# Fitting a nanobody to a charged helical surface

How does a binder grip a helix on which hydrophobic side chains lie among charged ones? Covering the hydrophobic groups is favorable, but it also strips water from their polar neighbors, which then need new partners. A helical site on the Up-regulated during septation protein 1 domain-containing protein from Trichoderma poses this problem.

Target sequence, possibly a single domain: MASILPGRVTEERMMQIRAKSKLREKLVQVVEKVEERLQIVYEQMELLRQRRFEIDRQIITYDQRLRLRGEVQDNMAARKVEADELREQLAVAIHELEDYDDMMQSRAPKHLYSTTPEAGYRY

Starting nanobody: QLQLVESGGGLVQAGGSMRLSCAASGFTDIYSIGWHRQAPGKQRELVAKIYKGRIRYDDSVKGRFTISRDNTKNTVYLQMNSLKVEDTAVYYCAALAWDGRIIDTYWGQGTQVTVSS

Structure prediction before any mutation:
Amino acid sequence: MASILPGRVTEERMMQIRAKSKLREKLVQVVEKVEERLQIVYEQMELLRQRRFEIDRQIITYDQRLRLRGEVQDNMAARKVEADELREQLAVAIHELEDYDDMMQSRAPKHLYSTTPEAGYRY
Amino acid sequence: QLQLVESGGGLVQAGGSMRLSCAASGFTDIYSIGWHRQAPGKQRELVAKIYKGRIRYDDSVKGRFTISRDNTKNTVYLQMNSLKVEDTAVYYCAALAWDGRIIDTYWGQGTQVTVSS
């Protein structure tokens, strides 16, 4: 995740970040958890590709081959759906983390020391 | 090949206008795209970005800069009007994107914008 955040955090903003670190910490945890699950799903997809290759090399009937290929195809489709969902979750989490950090940077002089920062995003 | 290519930078007098372009290629999905800038001796800062059709501007450029996107060309633009000397910086295109394996933030090489008084 070294490159997901634009810019650098100033010393002044570090004081603000520490005061609000619980929200940022939760966002980072979401990113890390989703990335871990996504890696597992990709590994499952690779094993399914290997399984398909093994099926194509077996000496079995045409009907048996079609059934085994179908089982692999169905599982692969499920893994692709799961990966799509995880990628969307990851993109949302990274965007929220970047928006949080950008908001803290853009408000640095006056708003960095305020006890009542503006709520939510301004879009 | 994954690329973000900026163009349009240069020298302009204060009060003038300039348009930057960023062409994105090789990405499977782009979730967010926009512009950051870095003046000498300062930290890189967000200027404008588009996320799922929503636009965000830094307060210092609101009303003067306009970001837009042409999805048919996979290109984002930054129209900069009423330019000030303090807008002088290297402007970077940045995208949050899926490259086929991971989601990460990708940066262009930057284009210099110099505003003279």

All structures and binding outcomes here are computational estimates, and none has been measured. Numbering runs sequentially along each chain and follows no antibody scheme. Each variant is compared with the parent sequence, meaning the best design up to that point.

## CDR1 and the target's main helix

Problem: What happens when Tyr31Glu puts an acid in place of an aromatic ring in the binder's CDR1?

Solution: The variant is predicted to bind far better and becomes the parent sequence. Like the tyrosine, Glu31 rests against target Ala91, but it also brings a like charge near target Glu88, which hardly explains a gain. The benefit may come from the shifted pose: binder Asp29 gains a salt bridge to target Arg87, the binder's Gly100 backbone hydrogen-bonds to that arginine, and binder Arg101 meets target Tyr42.

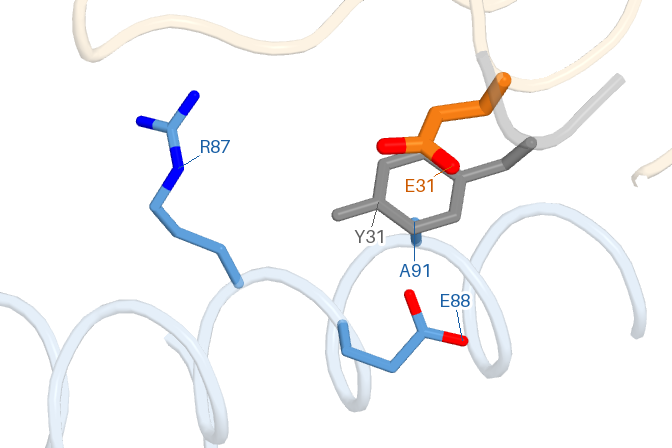
Tyr31Glu near target Arg87, Glu88 and Ala91, with the old side chain gray, the new one orange and target residues blue. Each close-up shows one of several predicted models, with close polar atoms joined by dashes; the text goes by what most predictions agree on, which may be fewer bonds.

## Side chains of CDR3 and CDR2

Problem: How does a similar exchange, Trp98Glu, fare in CDR3?

Solution: Predicted binding is far worse. Binder Trp98 lies against target Arg87, and with glutamate the nanobody cannot be placed reliably. Although an acid could pair with arginine, the broad ring seems more useful here.

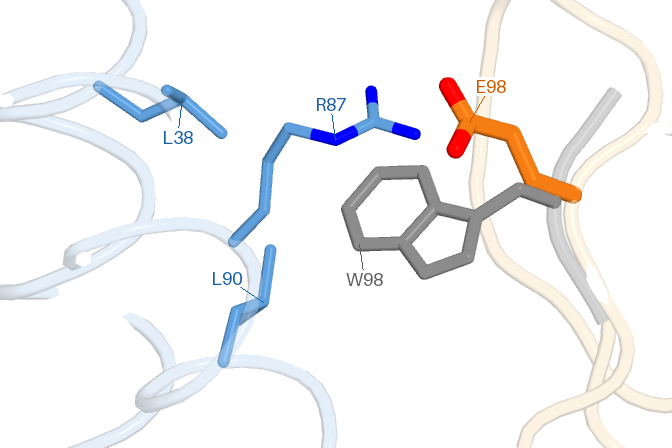
Trp98Glu laid onto the parent's pose, beside target Leu38, Arg87 and Leu90.

Problem: What if the replacement is neutral, as in Trp98Gln?

Solution: This variant, too, is predicted to bind far worse. The ring that covers target Arg87 is gone, and no dependable pose emerges. Since acid and amide both fail, lost aromatic surface is a likelier cause than added charge.

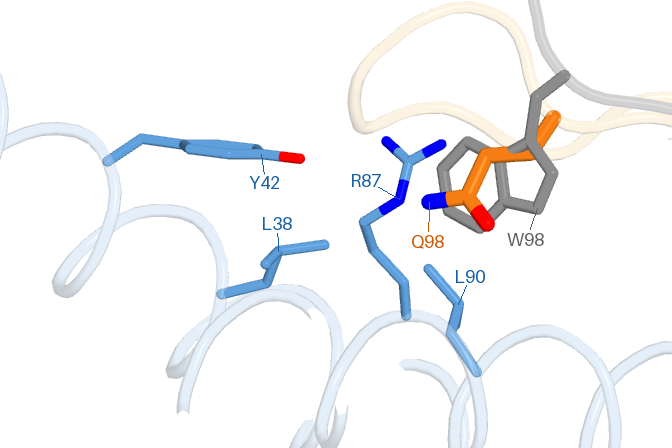
Trp98Gln laid onto the parent's pose, with target Leu38, Tyr42, Arg87 and Leu90.

Problem: In CDR2, what follows when Tyr51Met trades a ring for a flexible chain?

Solution: Binding is expected to be far worse. Binder Tyr51 leans on target His95, while the methionine variant finds no convincing placement. A flat, rigid ring may suit the histidine in a way that hydrophobicity alone does not.

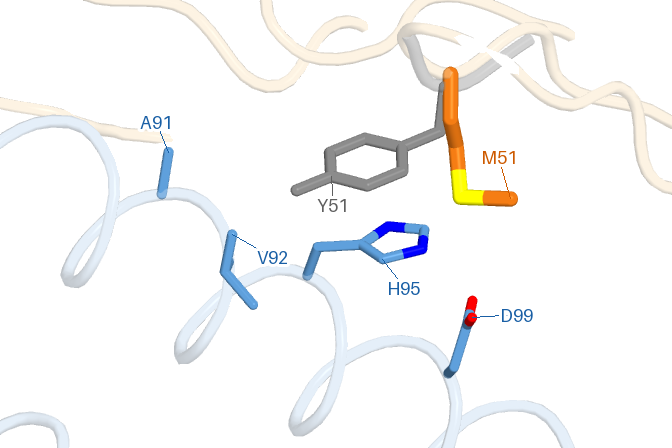
Tyr51Met laid onto the parent's pose, near target Ala91, Val92, His95 and Asp99.

Problem: What does adding a ring to CDR3 with Ile103Tyr do?

Solution: It makes predicted binding far worse. Binder Ile103 nestles against target Leu90, Ala91 and Ile94, and with tyrosine the complex becomes uncertain. This nonpolar patch probably cannot accommodate a long, rigid side chain with a polar tip.

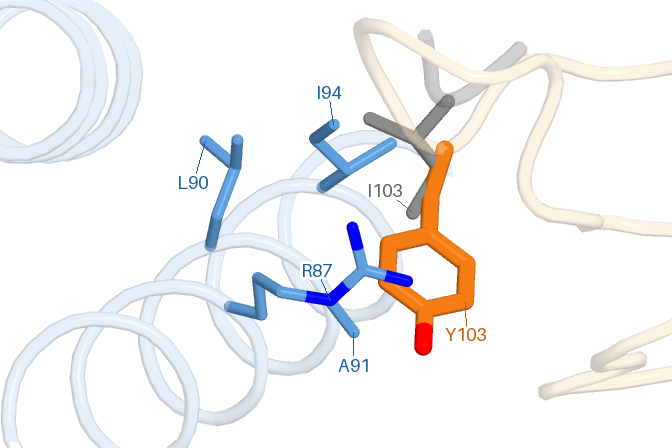
Ile103Tyr laid onto the parent's pose, with target Arg87, Leu90, Ala91 and Ile94.

## Along CDR3 and its neighbors

Problem: How do Asp104Gly and Thr105Lys act together near the end of CDR3?

Solution: The pair is predicted to bind better, and both replacements are kept. Binder Thr105 hydrogen-bonds to target Glu98, whereas Lys105 lies along it and forms a salt bridge. Position 104 has no lasting target contact before or after. The pose moves, bringing binder Trp98 against target Leu38. Charge pairing is a plausible contributor, but neither replacement can be credited alone.

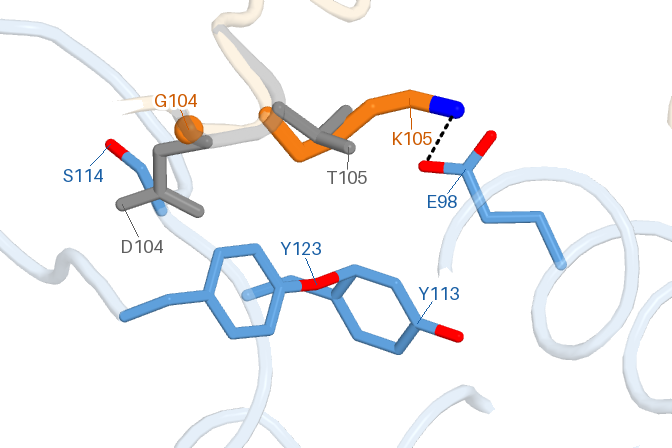
Asp104Gly and Thr105Lys, with the old binder laid onto the new pose, near target Glu98, Tyr113, Ser114 and Tyr123.

Problem: Suppose one CDR3 side chain grows and another shrinks. What comes of Leu96Tyr with Ile103Val?

Solution: Far worse binding is predicted. Tyr96 retains the leucine's contact with target Ile94 and reaches target Glu98, but Val103 keeps only Leu90 of the target's nonpolar patch. In the altered pose, binder Lys49 pairs with target Glu98 and binder Trp98 touches target Leu90, while binder Lys105 no longer lies along Glu98. Either crowding by the ring or thinner coverage of the patch could be responsible.

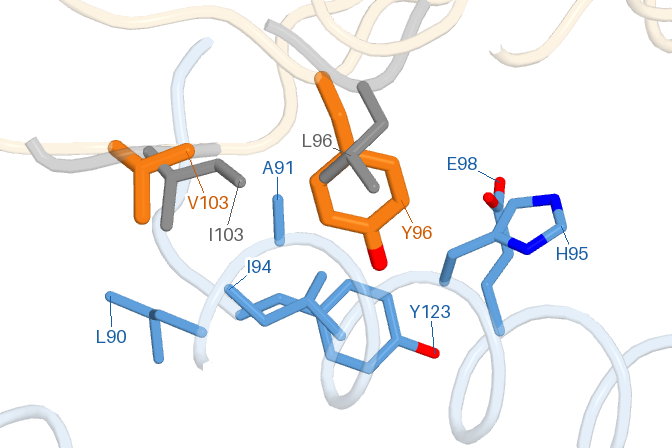
Leu96Tyr and Ile103Val among target Leu90, Ala91, Ile94, His95 and Glu98.

Problem: What about Arg101Glu with Ile103Leu, a charge reversal and a change of branching in CDR3?

Solution: This variant is predicted to bind worse. Glu101 stays against target Tyr42 and removes the like charge beside target Arg49. Leu103 still covers the nonpolar patch and adds a backbone hydrogen bond to target Tyr123. As the pose shifts, binder Arg44, Leu96 and Lys105 reach target Pro117, Tyr123 and Tyr121, respectively. These apparently helpful contacts do not explain the decline.

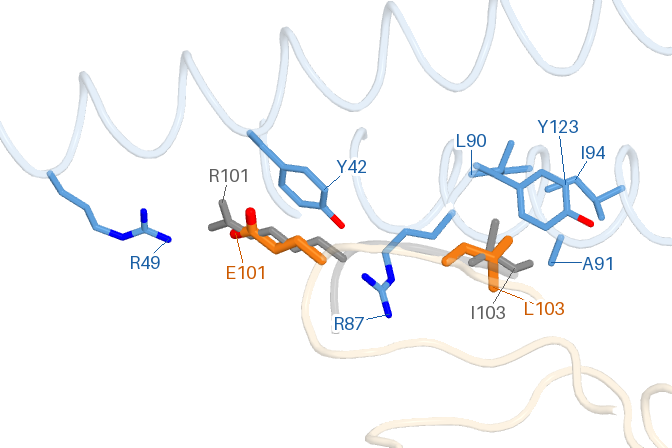
Arg101Glu and Ile103Leu with target Tyr42, Arg49, Leu90, Ala91, Ile94 and Tyr123.

Problem: How does the binder respond to Tyr51Asn in CDR2 together with Tyr106Phe in CDR3?

Solution: Its modelled binding is worse. Asn51 still touches target His95 and adds a hydrogen bond to it, while Phe106 loses the tyrosine's steady contact with target Pro117. The cost could lie in the missing ring at 51, the missing hydroxyl at 106, or both.

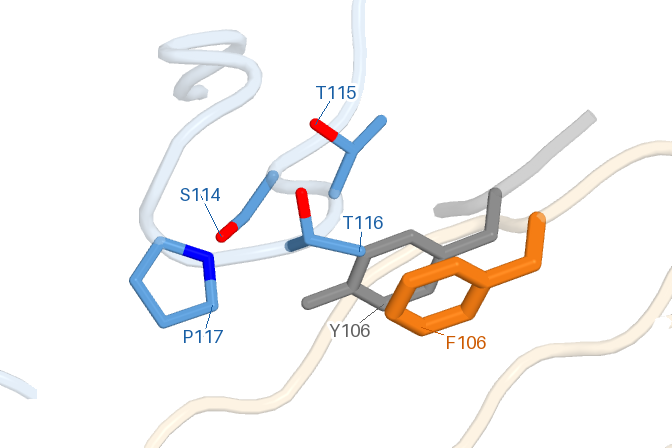
Tyr106Phe beside target Ser114, Thr115, Thr116 and Pro117.

## Binder positions 32 and 101

Problem: What is the effect of Ser32Asn, which replaces a CDR1 hydroxyl with an amide?

Solution: The variant is predicted to bind better, so Asn32 joins the parent sequence. Serine has no stable partner on the target, whereas asparagine hydrogen-bonds to target His95 and Glu98. The pose adjusts, and binder Lys49 gains contact with target His95 and salt bridges to target Glu98 and Asp102. An amide both donates and accepts hydrogen bonds, which likely suits this polar spot.

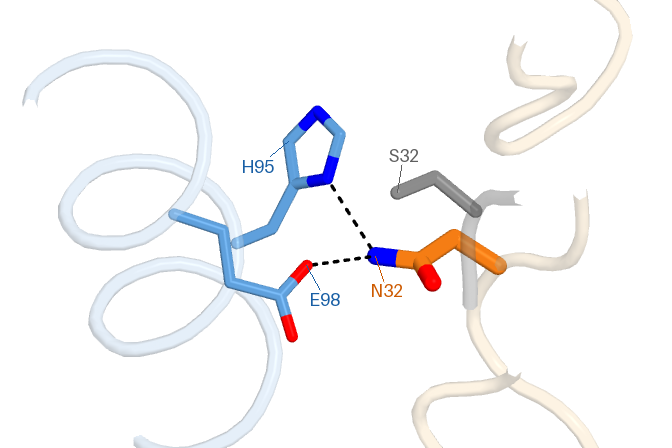
Ser32Asn with target His95 and Glu98.

Problem: Where does Arg101Ser, a short neutral replacement in CDR3, leave the design?

Solution: It is expected to bind worse. Serine still touches target Tyr42 in a shifted pose, and the like charge near target Arg49 disappears. Perhaps arginine's long side chain covers the tyrosine well enough to outweigh that repulsion.

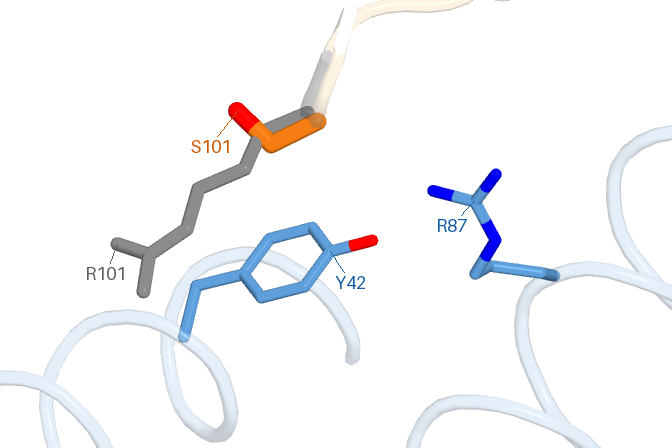
Arg101Ser, with the old binder laid onto the new pose, near target Tyr42 and Arg87.

Problem: What results from combining Asn32Tyr in CDR1 with Lys52Glu in CDR2?

Solution: The prediction is for far worse binding, with no trustworthy pose. In the parent sequence, Asn32 bonds to target His95 and Glu98, and Lys52 forms a salt bridge with target Glu88. Tyrosine may be too bulky for the first site, and glutamate may be repelled at the second, but their effects cannot be separated.

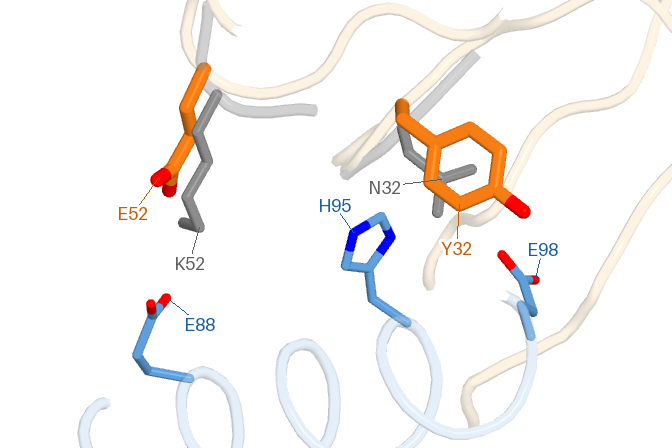
Asn32Tyr and Lys52Glu laid onto the parent's pose, with target Glu88, His95 and Glu98.

Problem: And if Asn32Asp in CDR1 comes with Arg101Asn in CDR3?

Solution: Computed binding is worse. Asp32 keeps the hydrogen bond to target His95 but cannot donate one to target Glu98, which now faces a like charge. Asn101 remains on target Tyr42 without the repulsion from target Arg49. The neighboring acids may hurt, though losing Arg101 could also account for the result.

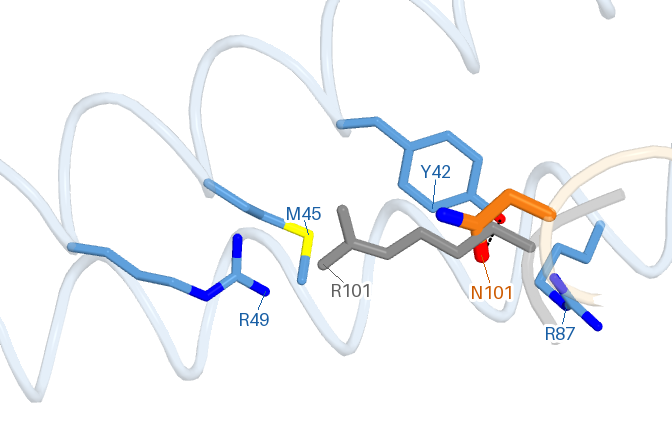
Arg101Asn near target Tyr42, Met45, Arg49 and Arg87.

Problem: What does lengthening the CDR1 amide by one carbon, Asn32Gln, bring?

Solution: The variant is predicted to bind worse. Gln32 hydrogen-bonds to target His95 and Glu98 as asparagine does, but the pose changes. Binder Lys49 and Leu96 lose touch with His95, and Lys49 loses its salt bridge to Glu98. The extra length seems to displace these neighbors, at a cost not repaid by a new backbone hydrogen bond between binder Arg44 and target Gln105.

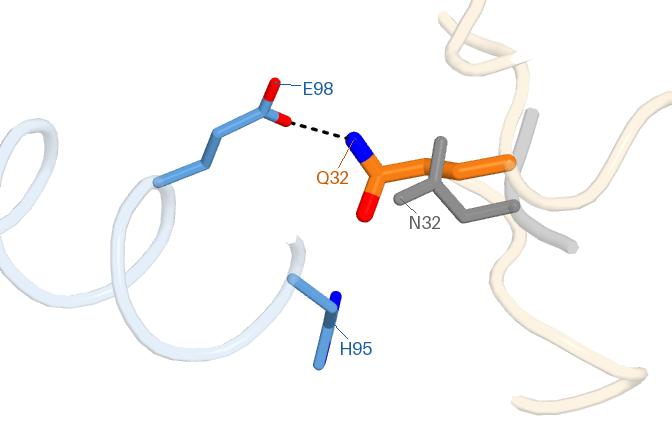
Asn32Gln with target His95 and Glu98.

## The target helix from Leu90 to Glu98

Problem: How does Ile103Leu behave on its own in CDR3?

Solution: Predicted binding is essentially unchanged, and the parent sequence keeps isoleucine. Both isomers cover target Leu90, Ala91 and Ile94, so size and hydrophobicity appear to matter more than branching. This points toward Arg101Glu as the liability in the earlier pair, although the parent sequence has changed since then.

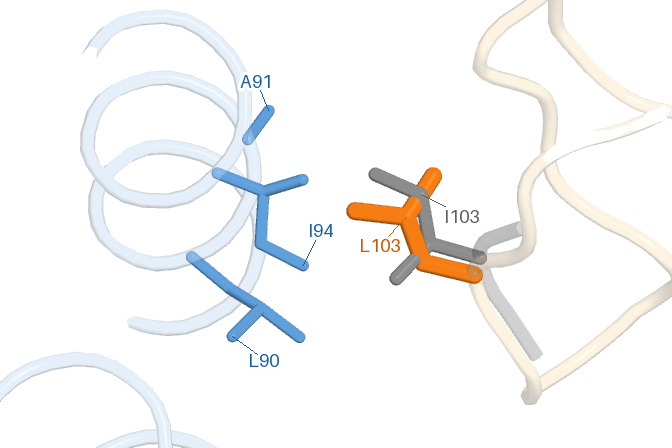
Ile103Leu beside target Leu90, Ala91 and Ile94.

Problem: What happens in CDR2 with Tyr51Thr, which carries a hydroxyl on a smaller frame?

Solution: This variant is predicted to bind far worse. Threonine touches target His95 as tyrosine does, but the binder shifts and its Lys49 loses contact with that histidine. Together with the methionine and asparagine variants, this suggests that the ring offers support that mere contact does not.

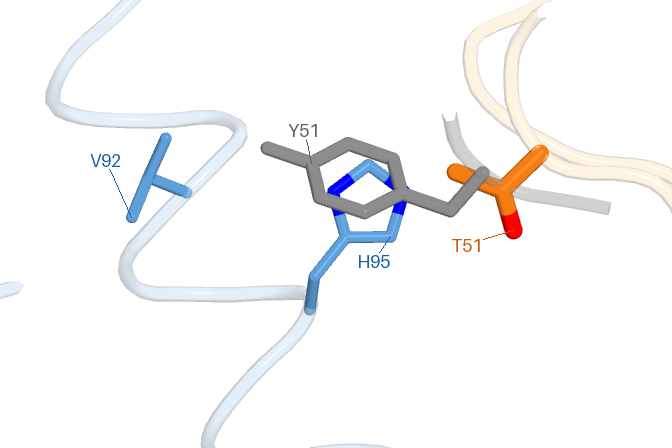
Tyr51Thr near target Val92 and His95.

Problem: How does Lys105His, an imidazole in place of a CDR3 amine, compare?

Solution: Worse binding is expected. His105 still lies against target Glu98, but a hydrogen bond replaces the salt bridge. It also touches target Tyr123 and forms a backbone hydrogen bond with target Tyr121. Histidine is mostly uncharged at neutral pH, so the lost charge probably outweighs these additions.

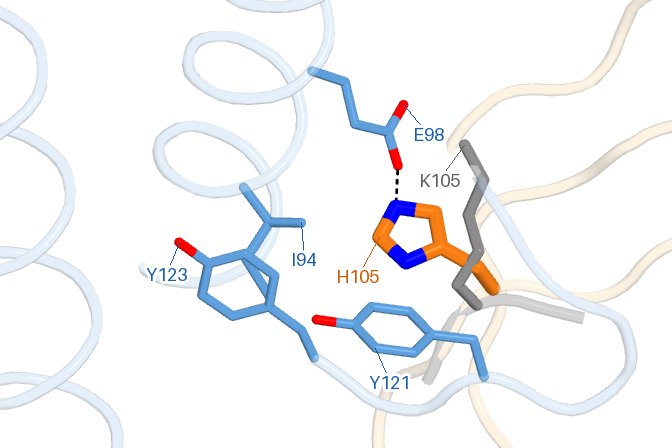
Lys105His with target Ile94, Glu98, Tyr121 and Tyr123.

## The whole interface

The best design carries Tyr31Glu, Ser32Asn, Asp104Gly and Thr105Lys. It is predicted to bind far better than the starting nanobody, with a confidently modelled interface.

Final sequence: QLQLVESGGGLVQAGGSMRLSCAASGFTDIENIGWHRQAPGKQRELVAKIYKGRIRYDDSVKGRFTISRDNTKNTVYLQMNSLKVEDTAVYYCAALAWDGRIIGKYWGQGTQVTVSS

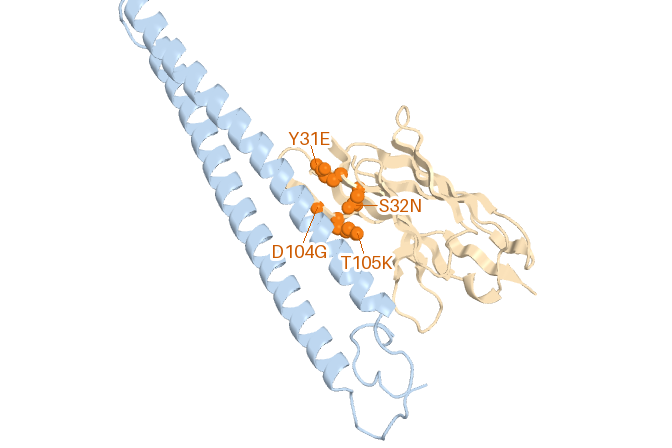
The final complex, with the target pale blue, the binder pale orange and the side chains that differ from the start as orange spheres.

What, then, does this target want? The predictions favor aromatic rings at binder position 98, against target Leu38 and Arg87, and at 51, against target His95. Isoleucine or leucine suits binder position 103 over target Leu90, Ala91 and Ile94, with binder Leu96 alongside.

Around this core, they favor positive charges facing the target's acids: binder Lys49, Lys52, Arg56 and Lys105 together engage target Glu88, Glu98, Asp99 and Asp102. In the binder's CDR1, they prefer asparagine's short amide at 32 and glutamate over tyrosine at 31. Arginine is preferred at 101, so a nearby like charge is not reason enough to remove a residue.

The predictions discourage removing the rings at binder positions 51 and 98, putting tyrosine at 103, lengthening the amide at 32 and giving up the charge at 105, even when a replacement adds contacts elsewhere.